# Fitting a minibinder to the helix and strand edge of a BolA/IbaG protein

This site on the BolA/IbaG family iron-sulfur metabolism protein of a Deltaproteobacteria bacterium posed a mixed chemical problem. A helical surface exposed methionine, leucine and tyrosine among polar neighbours, while a nearby strand offered backbone hydrogen bonds and a charged arginine. All structures and binding outcomes described here were computed, and none was measured.

Target sequence: MALQILNTGGPDPEVVVGQIQAAIENALPGAAVDVRCVSPGHFEIKVTSEAFADKPMLKQHQLVYGAIADLMSGDAAPVHAVDRLECSLP

Starting minibinder, 88 residues: SNNFSPDFPEEEVRKIAEKYLKNAKTEEDVKKAAEKVAKELGAKAKGRGVNKPNVFLVPIFKKDGKIAFFIEYDAEKKTVTLHGPYDQ

The two are predicted to dock like this:
Amino acid sequence: MALQILNTGGPDPEVVVGQIQAAIENALPGAAVDVRCVSPGHFEIKVTSEAFADKPMLKQHQLVYGAIADLMSGDAAPVHAVDRLECSLP
Amino acid sequence: SNNFSPDFPEEEVRKIAEKYLKNAKTEEDVKKAAEKVAKELGAKAKGRGVNKPNVFLVPIFKKDGKIAFFIEYDAEKKTVTLHGPYDQ
């Protein structure tokens, strides 16, 4: 394990993963959230929630982006991109 | 278009999105196209991909990190649908 990962100048990916998970769980209580860092600032997210029922894909994605908006705002935002977002029913 | 995006004319965005997405097949193709759409819109937007198999919903972000609009692309039907950032 190389110091190069710790020396990227960005936040620890595991910390950001936890922030994403917490933000989504707070906005969508009971959601099952799978977050994976695929490169610095880039994440894949899968959310399973009853809150998605009777909503089109646009509204489902808007709920998730609304939940993590603060993590994506500003030049120093720890989430630069969500490379894949899946929203599913239980 | 009702309140699509206050910062961007819908017809201009549609023409640009259709230009870059017409040959897109994969998630990576769609992500690259979103970056080109944002670049053509200048400093007002950044391209950040959001992908789902077969039907892609791609947010285009303003420079401040907030969503300007979504592009919905159905790669099977080759159709582009534009959505406002929040309330539709």

Initially, binder Leu57, Pro59, Phe61, Ile67, Phe70 and His83 covered the helical surface around target Leu58 and Tyr65, and binder Glu27 paired with target Arg84. Each mutant was made from the best binder so far, the incumbent, and compared with it.

## 1. Position 50

The first mutant had phenylalanine in place of Val50, a strand residue that grazed target His61 and Leu85. The swap was predicted to weaken binding. The ring lay against target Arg84, and binder Pro85 lost its backbone hydrogen bond to target Gln62, suggesting that the bulk shifted the fit.

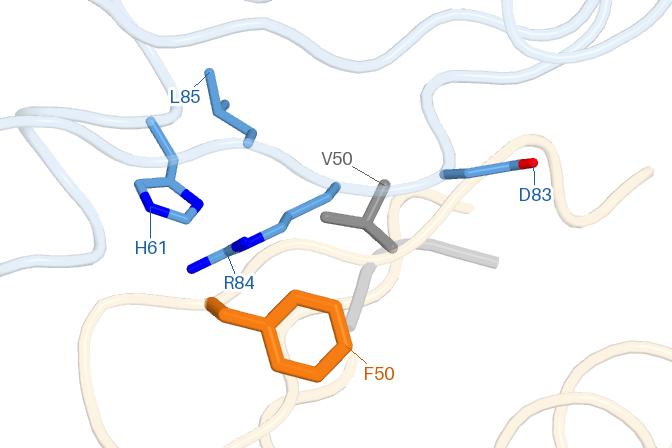
Phenylalanine (orange) in place of Val50 (gray) near target His61, Arg84 and Leu85 (blue), with the old binder laid onto the new pose. In every panel, a dashed line is a polar contact in that particular model; the discussion ignores those that don't recur across predictions.

## 2. Positions 9 and 70

Lysine in place of Pro9 came with tryptophan in place of Phe70. The loop proline had no lasting target contact, whereas the strand phenylalanine touched target Leu58, Gln62 and Tyr65. Predicted to be beneficial, the pair entered the incumbent. Tryptophan kept those partners and added target His61, although binder Ile67 left target Tyr65. With lysine making no steady contact, the broader ring was the likelier cause, but neither swap was tested alone.

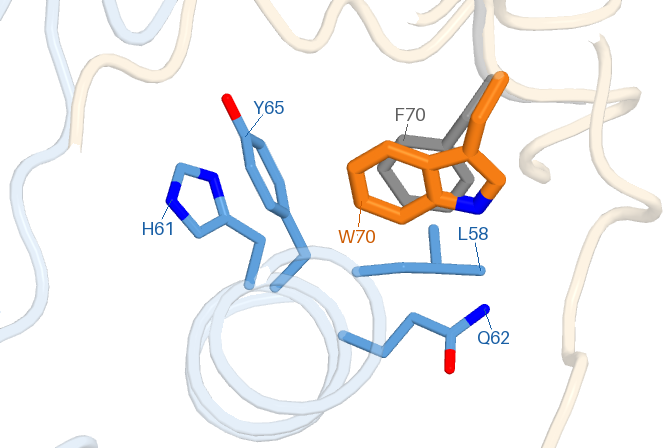
Tryptophan in place of Phe70, with target Leu58, His61, Gln62 and Tyr65.

## 3. Position 87

Asparagine in place of Asp87 removed a charge from a loop that skimmed target Lys59 and Gln62. The predicted effect was neutral. The amide stayed equally peripheral, so the charge apparently mattered little in this background.

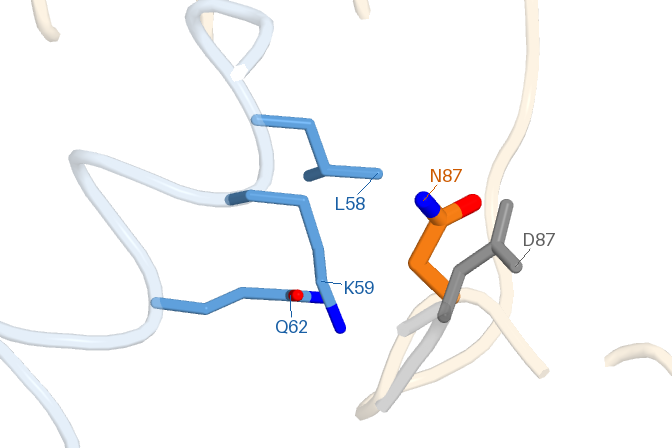
Asparagine in place of Asp87, with target Leu58, Lys59 and Gln62.

## 4. Position 47

Phenylalanine went in place of Gly47, a loop residue in faint contact with target Tyr65 and Val82. This was predicted to be severely deleterious. The binder could no longer be placed reliably, perhaps because the ring had no room.

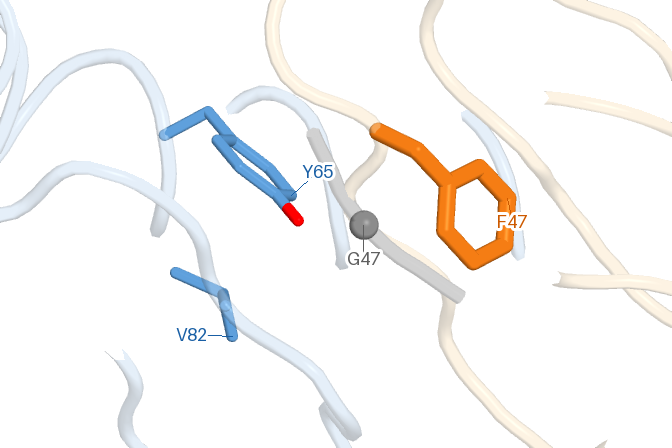
Phenylalanine in place of Gly47, laid onto the earlier pose beside target Tyr65 and Val82.

## 5. Position 46

Valine in place of Lys46 altered a loop residue that rested on target Met72 and Ala81 and shared a backbone hydrogen bond with target Val82. Binding was predicted to weaken. Valine touched target His80 and Ala81, but that bond vanished, as did those from binder Arg48 and Val50 to target Leu85. Losing the long side chain may have unsettled the adjoining strand.

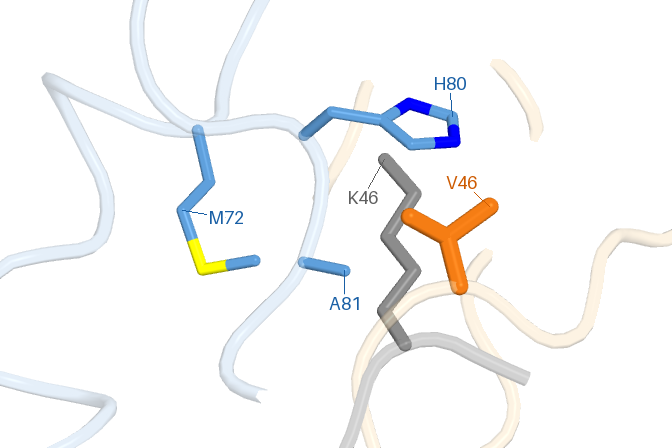
Valine in place of Lys46, with target Met72, His80 and Ala81.

## 6. Position 86

Serine in place of Tyr86 trimmed a loop residue that only brushed target Gln62. The swap was predicted to be harmless, without gain. Serine sat at the fringe of target Lys59 and Gln62, and the ring seemed dispensable.

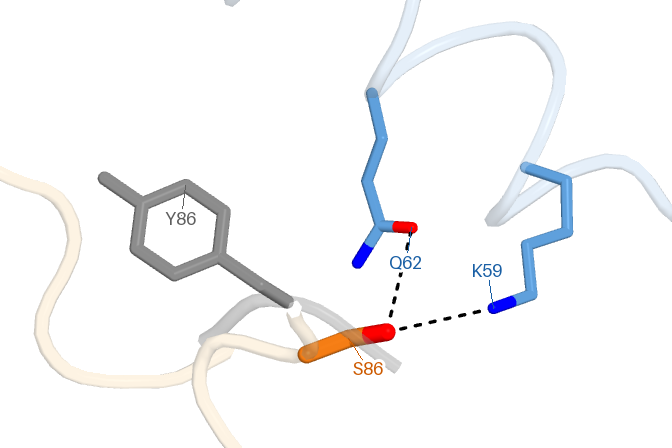
Serine in place of Tyr86, with target Lys59 and Gln62.

## 7. Position 86

Next came asparagine in place of Tyr86, at the same glancing contact with target Gln62. It was predicted to strengthen binding and was carried forward. Asparagine touched that glutamine just as lightly, so the contacts did not explain its advantage over tyrosine or serine.

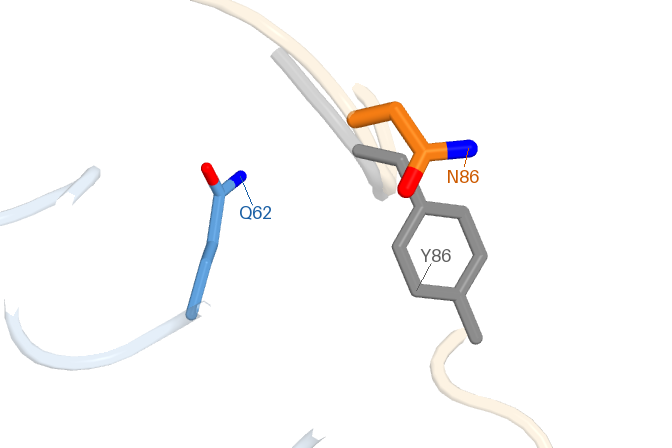
Asparagine in place of Tyr86, with target Gln62.

## 8. Position 29

Glutamate in place of Asp29 lengthened a side chain on the binder's second helix that had no regular target partner. The swap was predicted to be harmful. Glutamate found no partner either, leaving no evident cause at the interface.

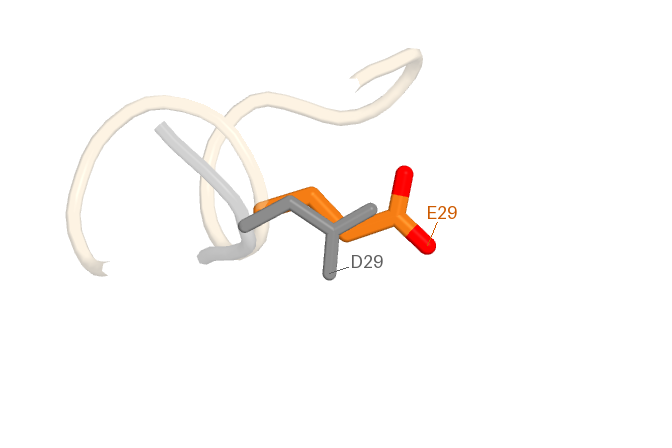
Glutamate in place of Asp29, with no target residue near enough to draw.

## 9. Position 46

This mutant carried phenylalanine in place of Lys46, which now touched target Met72, His80 and Ala81 and hydrogen-bonded to the backbones of target Met72 and Val82. Predicted binding weakened sharply. Of those contacts only the Val82 bond survived, and new ones to target Ser73 and Lys59 elsewhere did not compensate. As with valine, the likely loss was lysine's flexible reach toward target Met72.

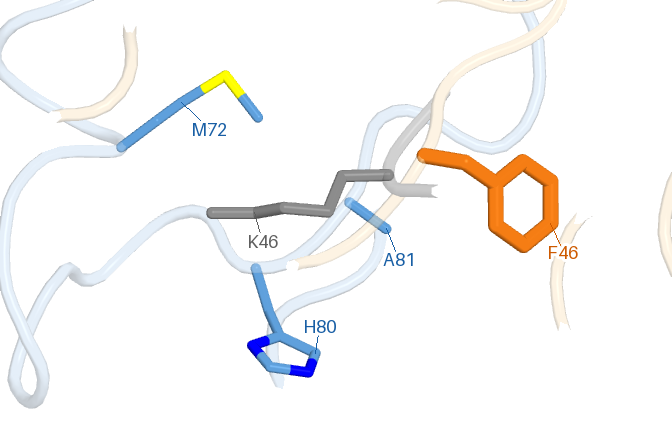
Phenylalanine in place of Lys46, with target Met72, His80 and Ala81.

## 10. Positions 65 and 84

Two loops changed, with leucine in place of Gly65 and aspartate in place of Gly84. The former glycine grazed target Met72 and Ser73, the latter target Gln62. The combination was predicted to be very harmful. Both new residues remained marginal, binder Asp87 met target Leu58, and binder Phe61 lost target Tyr65. Either loop may have needed glycine's backbone freedom.

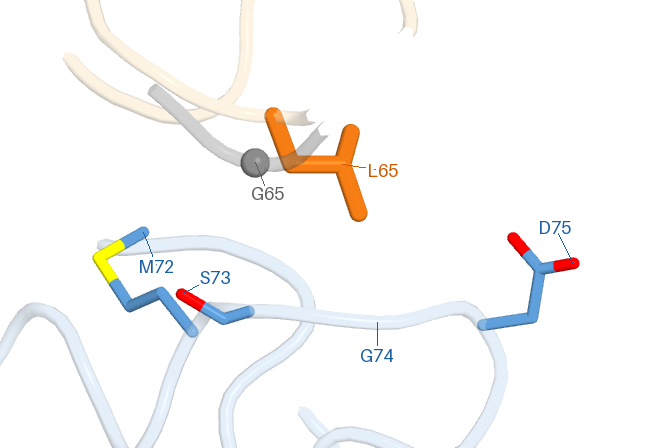
Leucine in place of Gly65, with target Met72, Ser73, Gly74 and Asp75.

## 11. Position 28

Lysine in place of Glu28 reversed a charge on the second helix, at a position without persistent target contact. This was predicted to be neutral. Lysine also stayed unengaged, which probably explained the tolerance.

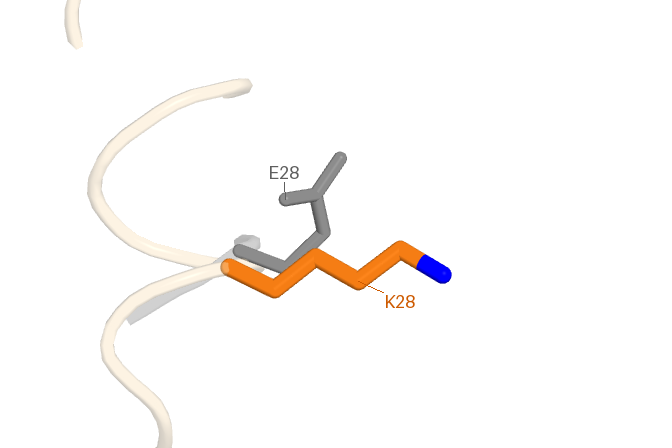
Lysine in place of Glu28, with no target residue within drawing range.

## 12. Position 50

Leucine was tried in place of Val50, whose backbone now paired with that of target Leu85. The swap was predicted to be deleterious. The pairing persisted and binder Val55 gained contact with target Met57, so the contacts gave no clear reason. Since phenylalanine also fared worse, valine's small size and strand preference may have suited this spot.

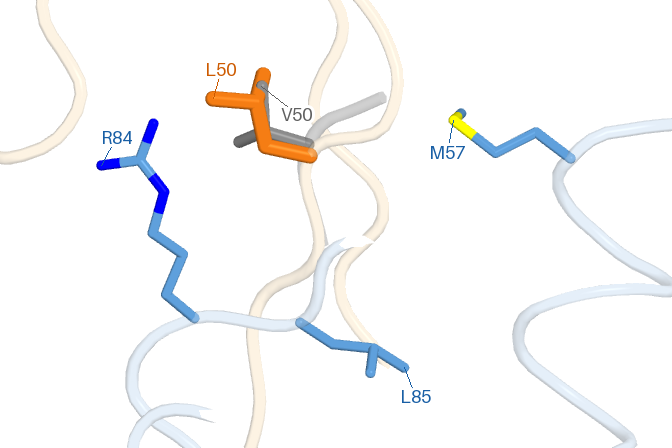
Leucine in place of Val50, with target Met57, Arg84 and Leu85.

## 13. Positions 27 and 61

Tryptophan went in place of both Glu27, the helix residue salt-bridged to target Arg84, and Phe61, the strand residue against target Tyr65 and Met72. Together they were predicted to weaken binding greatly. Binder Trp27 had no stable partner, while Trp61 traded target Tyr65 for Ala69. Elsewhere, binder Lys44 gained a salt bridge to target Asp75, but Lys46 lost its backbone bond to target Val82. Either swap could have driven the rearrangement.

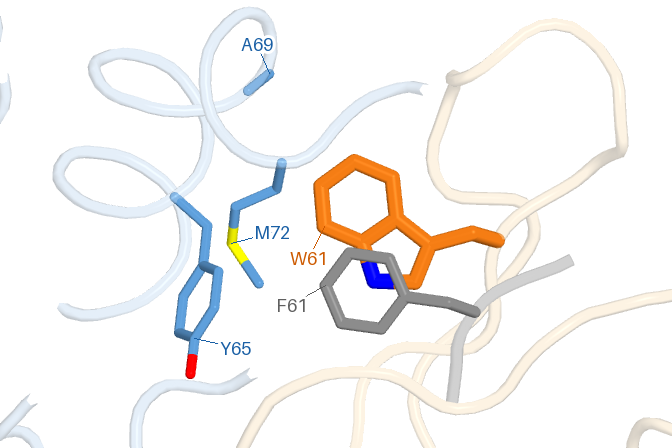
Tryptophan in place of Phe61, with target Tyr65, Ala69 and Met72.

## 14. Position 27

Arginine in place of Glu27 changed only the salt-bridge partner of target Arg84. It was predicted to be strongly deleterious. Two positive charges now sat close together, presumably turning attraction into repulsion.

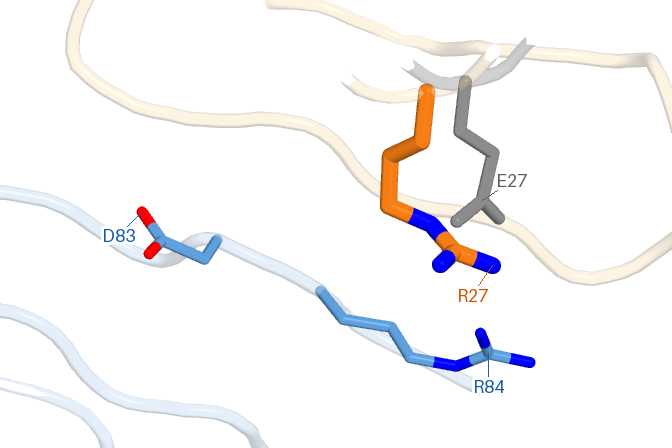
Arginine in place of Glu27, with target Asp83 and Arg84.

## 15. Position 67

Serine went in place of Ile67, a loop residue that in this incumbent again leaned on target Tyr65. A large weakening of binding was predicted. Serine made no lasting contact, and binder Phe61 lost target Met72. Isoleucine probably both covered the tyrosine and braced the neighbouring hydrophobic cluster.

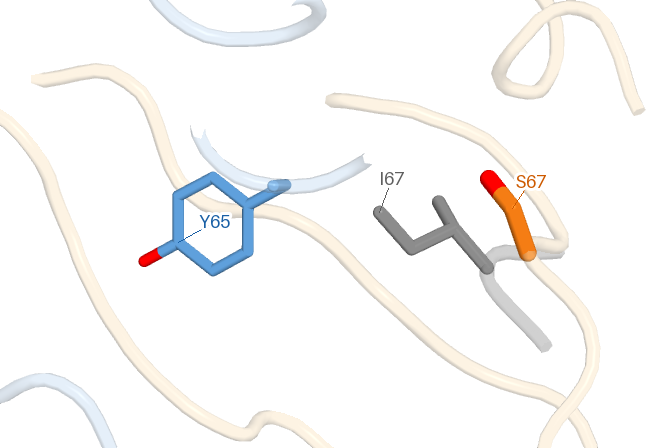
Serine in place of Ile67, with target Tyr65.

## 16. Positions 47 and 61

Valine in place of Gly47 accompanied isoleucine in place of Phe61. The glycine had skimmed target Tyr65 and Val82, and the ring had covered target Tyr65 and Met72. The mutant was predicted to bind far more weakly. No trustworthy arrangement of the complex emerged. That echoed phenylalanine at position 47 and suggested crowding there, though the lost ring may have contributed.

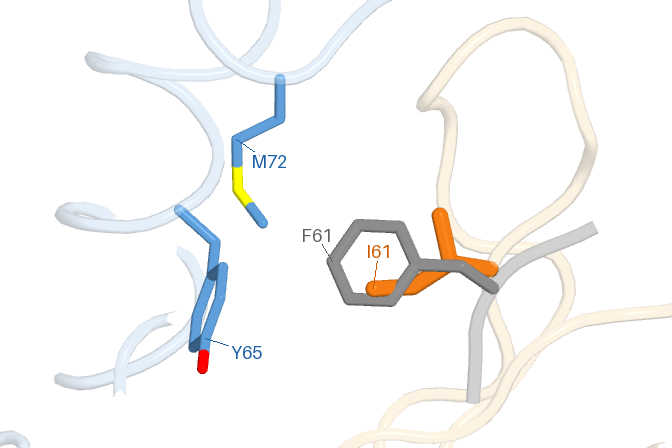
Isoleucine in place of Phe61, with target Tyr65 and Met72.

## 17. Position 87

Asparagine in place of Asp87 returned, now beside binder Asn86 and with the aspartate's backbone hydrogen-bonded to target Gln62. This time it was predicted to be harmful. Asparagine lost that bond and settled against target Leu58. The previously neutral swap may have become costly because the loop now had a bond to lose.

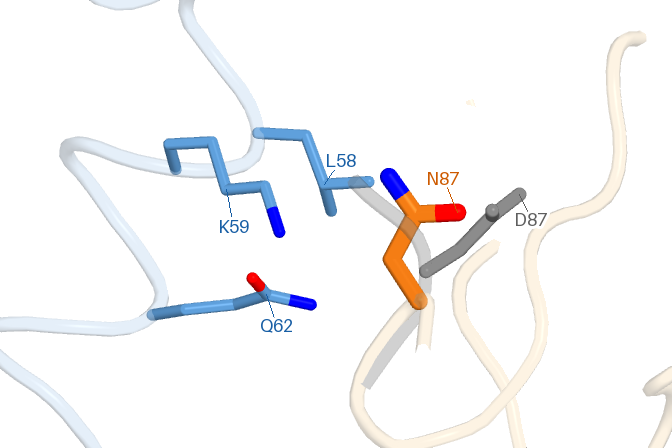
Asparagine in place of Asp87, near target Leu58, Lys59 and Gln62.

## 18. Position 48

Isoleucine went in place of Arg48, a strand residue whose backbone paired with target Val82 and Leu85. The arginine also lay against target Asp83 and hydrogen-bonded to its backbone. The swap was predicted to be highly beneficial, and this mutant became the incumbent. Isoleucine gave up the aspartate but kept the backbone pairing. Contacts alone did not explain the gain, but a beta-branched side chain may have steadied the extended conformation that pairing requires.

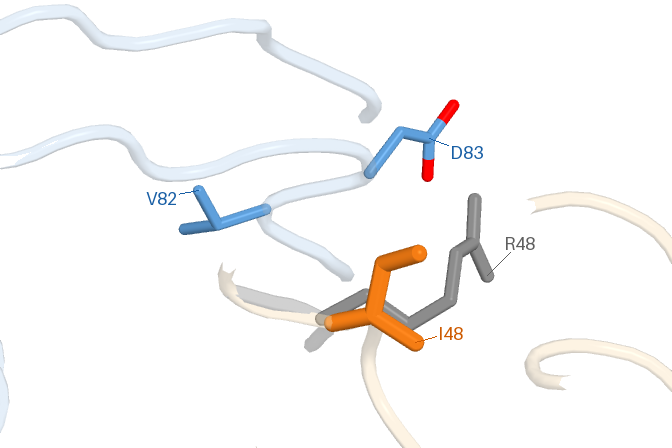
Isoleucine in place of Arg48, with target Val82 and Asp83.

## 19. Position 55

Serine in place of Val55 made a strand position polar where it brushed target Met57. Predicted binding was essentially unchanged. Serine's contact was similarly faint, suggesting that little depended on this side chain.

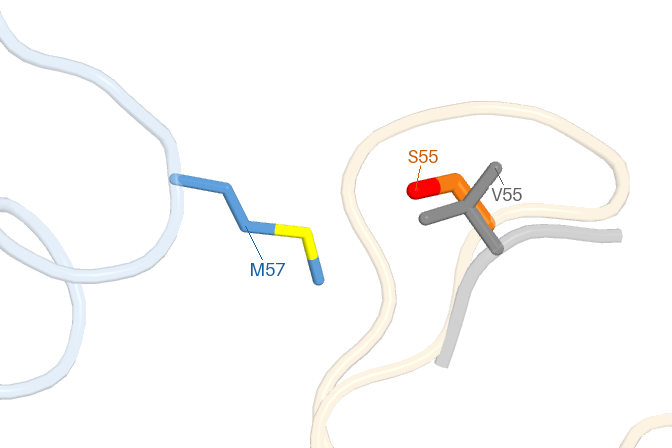
Serine in place of Val55, with target Met57.

## The resulting binder

The best design was mutant 18, predicted to bind far better than the start. It carried lysine in place of Pro9, isoleucine in place of Arg48, tryptophan in place of Phe70 and asparagine in place of Tyr86.

Final sequence: SNNFSPDFKEEEVRKIAEKYLKNAKTEEDVKKAAEKVAKELGAKAKGIGVNKPNVFLVPIFKKDGKIAFWIEYDAEKKTVTLHGPNDQ

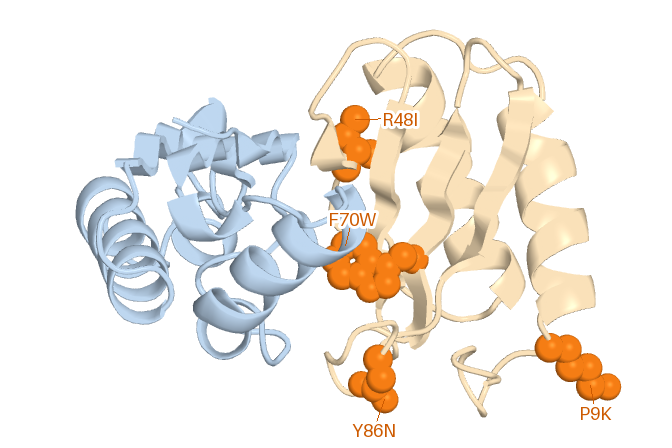
The final complex, with the target pale blue, the binder pale orange and side chains that differ from the start as orange spheres.

## What the target asked of a binder

The confidently modelled final interface had two parts. On the helical surface, binder Leu57, Trp70 and His83 surrounded target Leu58, while binder Pro59, Phe61, Ile67 and Trp70 gathered around target Tyr65. The predictions favored a hydrophobic side chain at binder position 67 and, on the evidence of paired swaps only, tryptophan at 70 and phenylalanine at 61.

Along the strand edge, the backbones of binder Lys46, Ile48 and Val50 paired with target Val82 and Leu85, and binder Asn51 hydrogen-bonded to target Gln60, His61 and Cys87. Here the predictions favored a long, flexible lysine at 46, glycine at 47 and beta-branched residues at 48 and 50, with an acid at 27 facing target Arg84. At the binder's margins they preferred Asp29, Asn86 and, alongside the latter, Asp87.

The predictions argued against bulk at binder position 47, larger residues at 50, positive charge at 27, a small polar residue at 67, and replacing Gly65 and Gly84 together.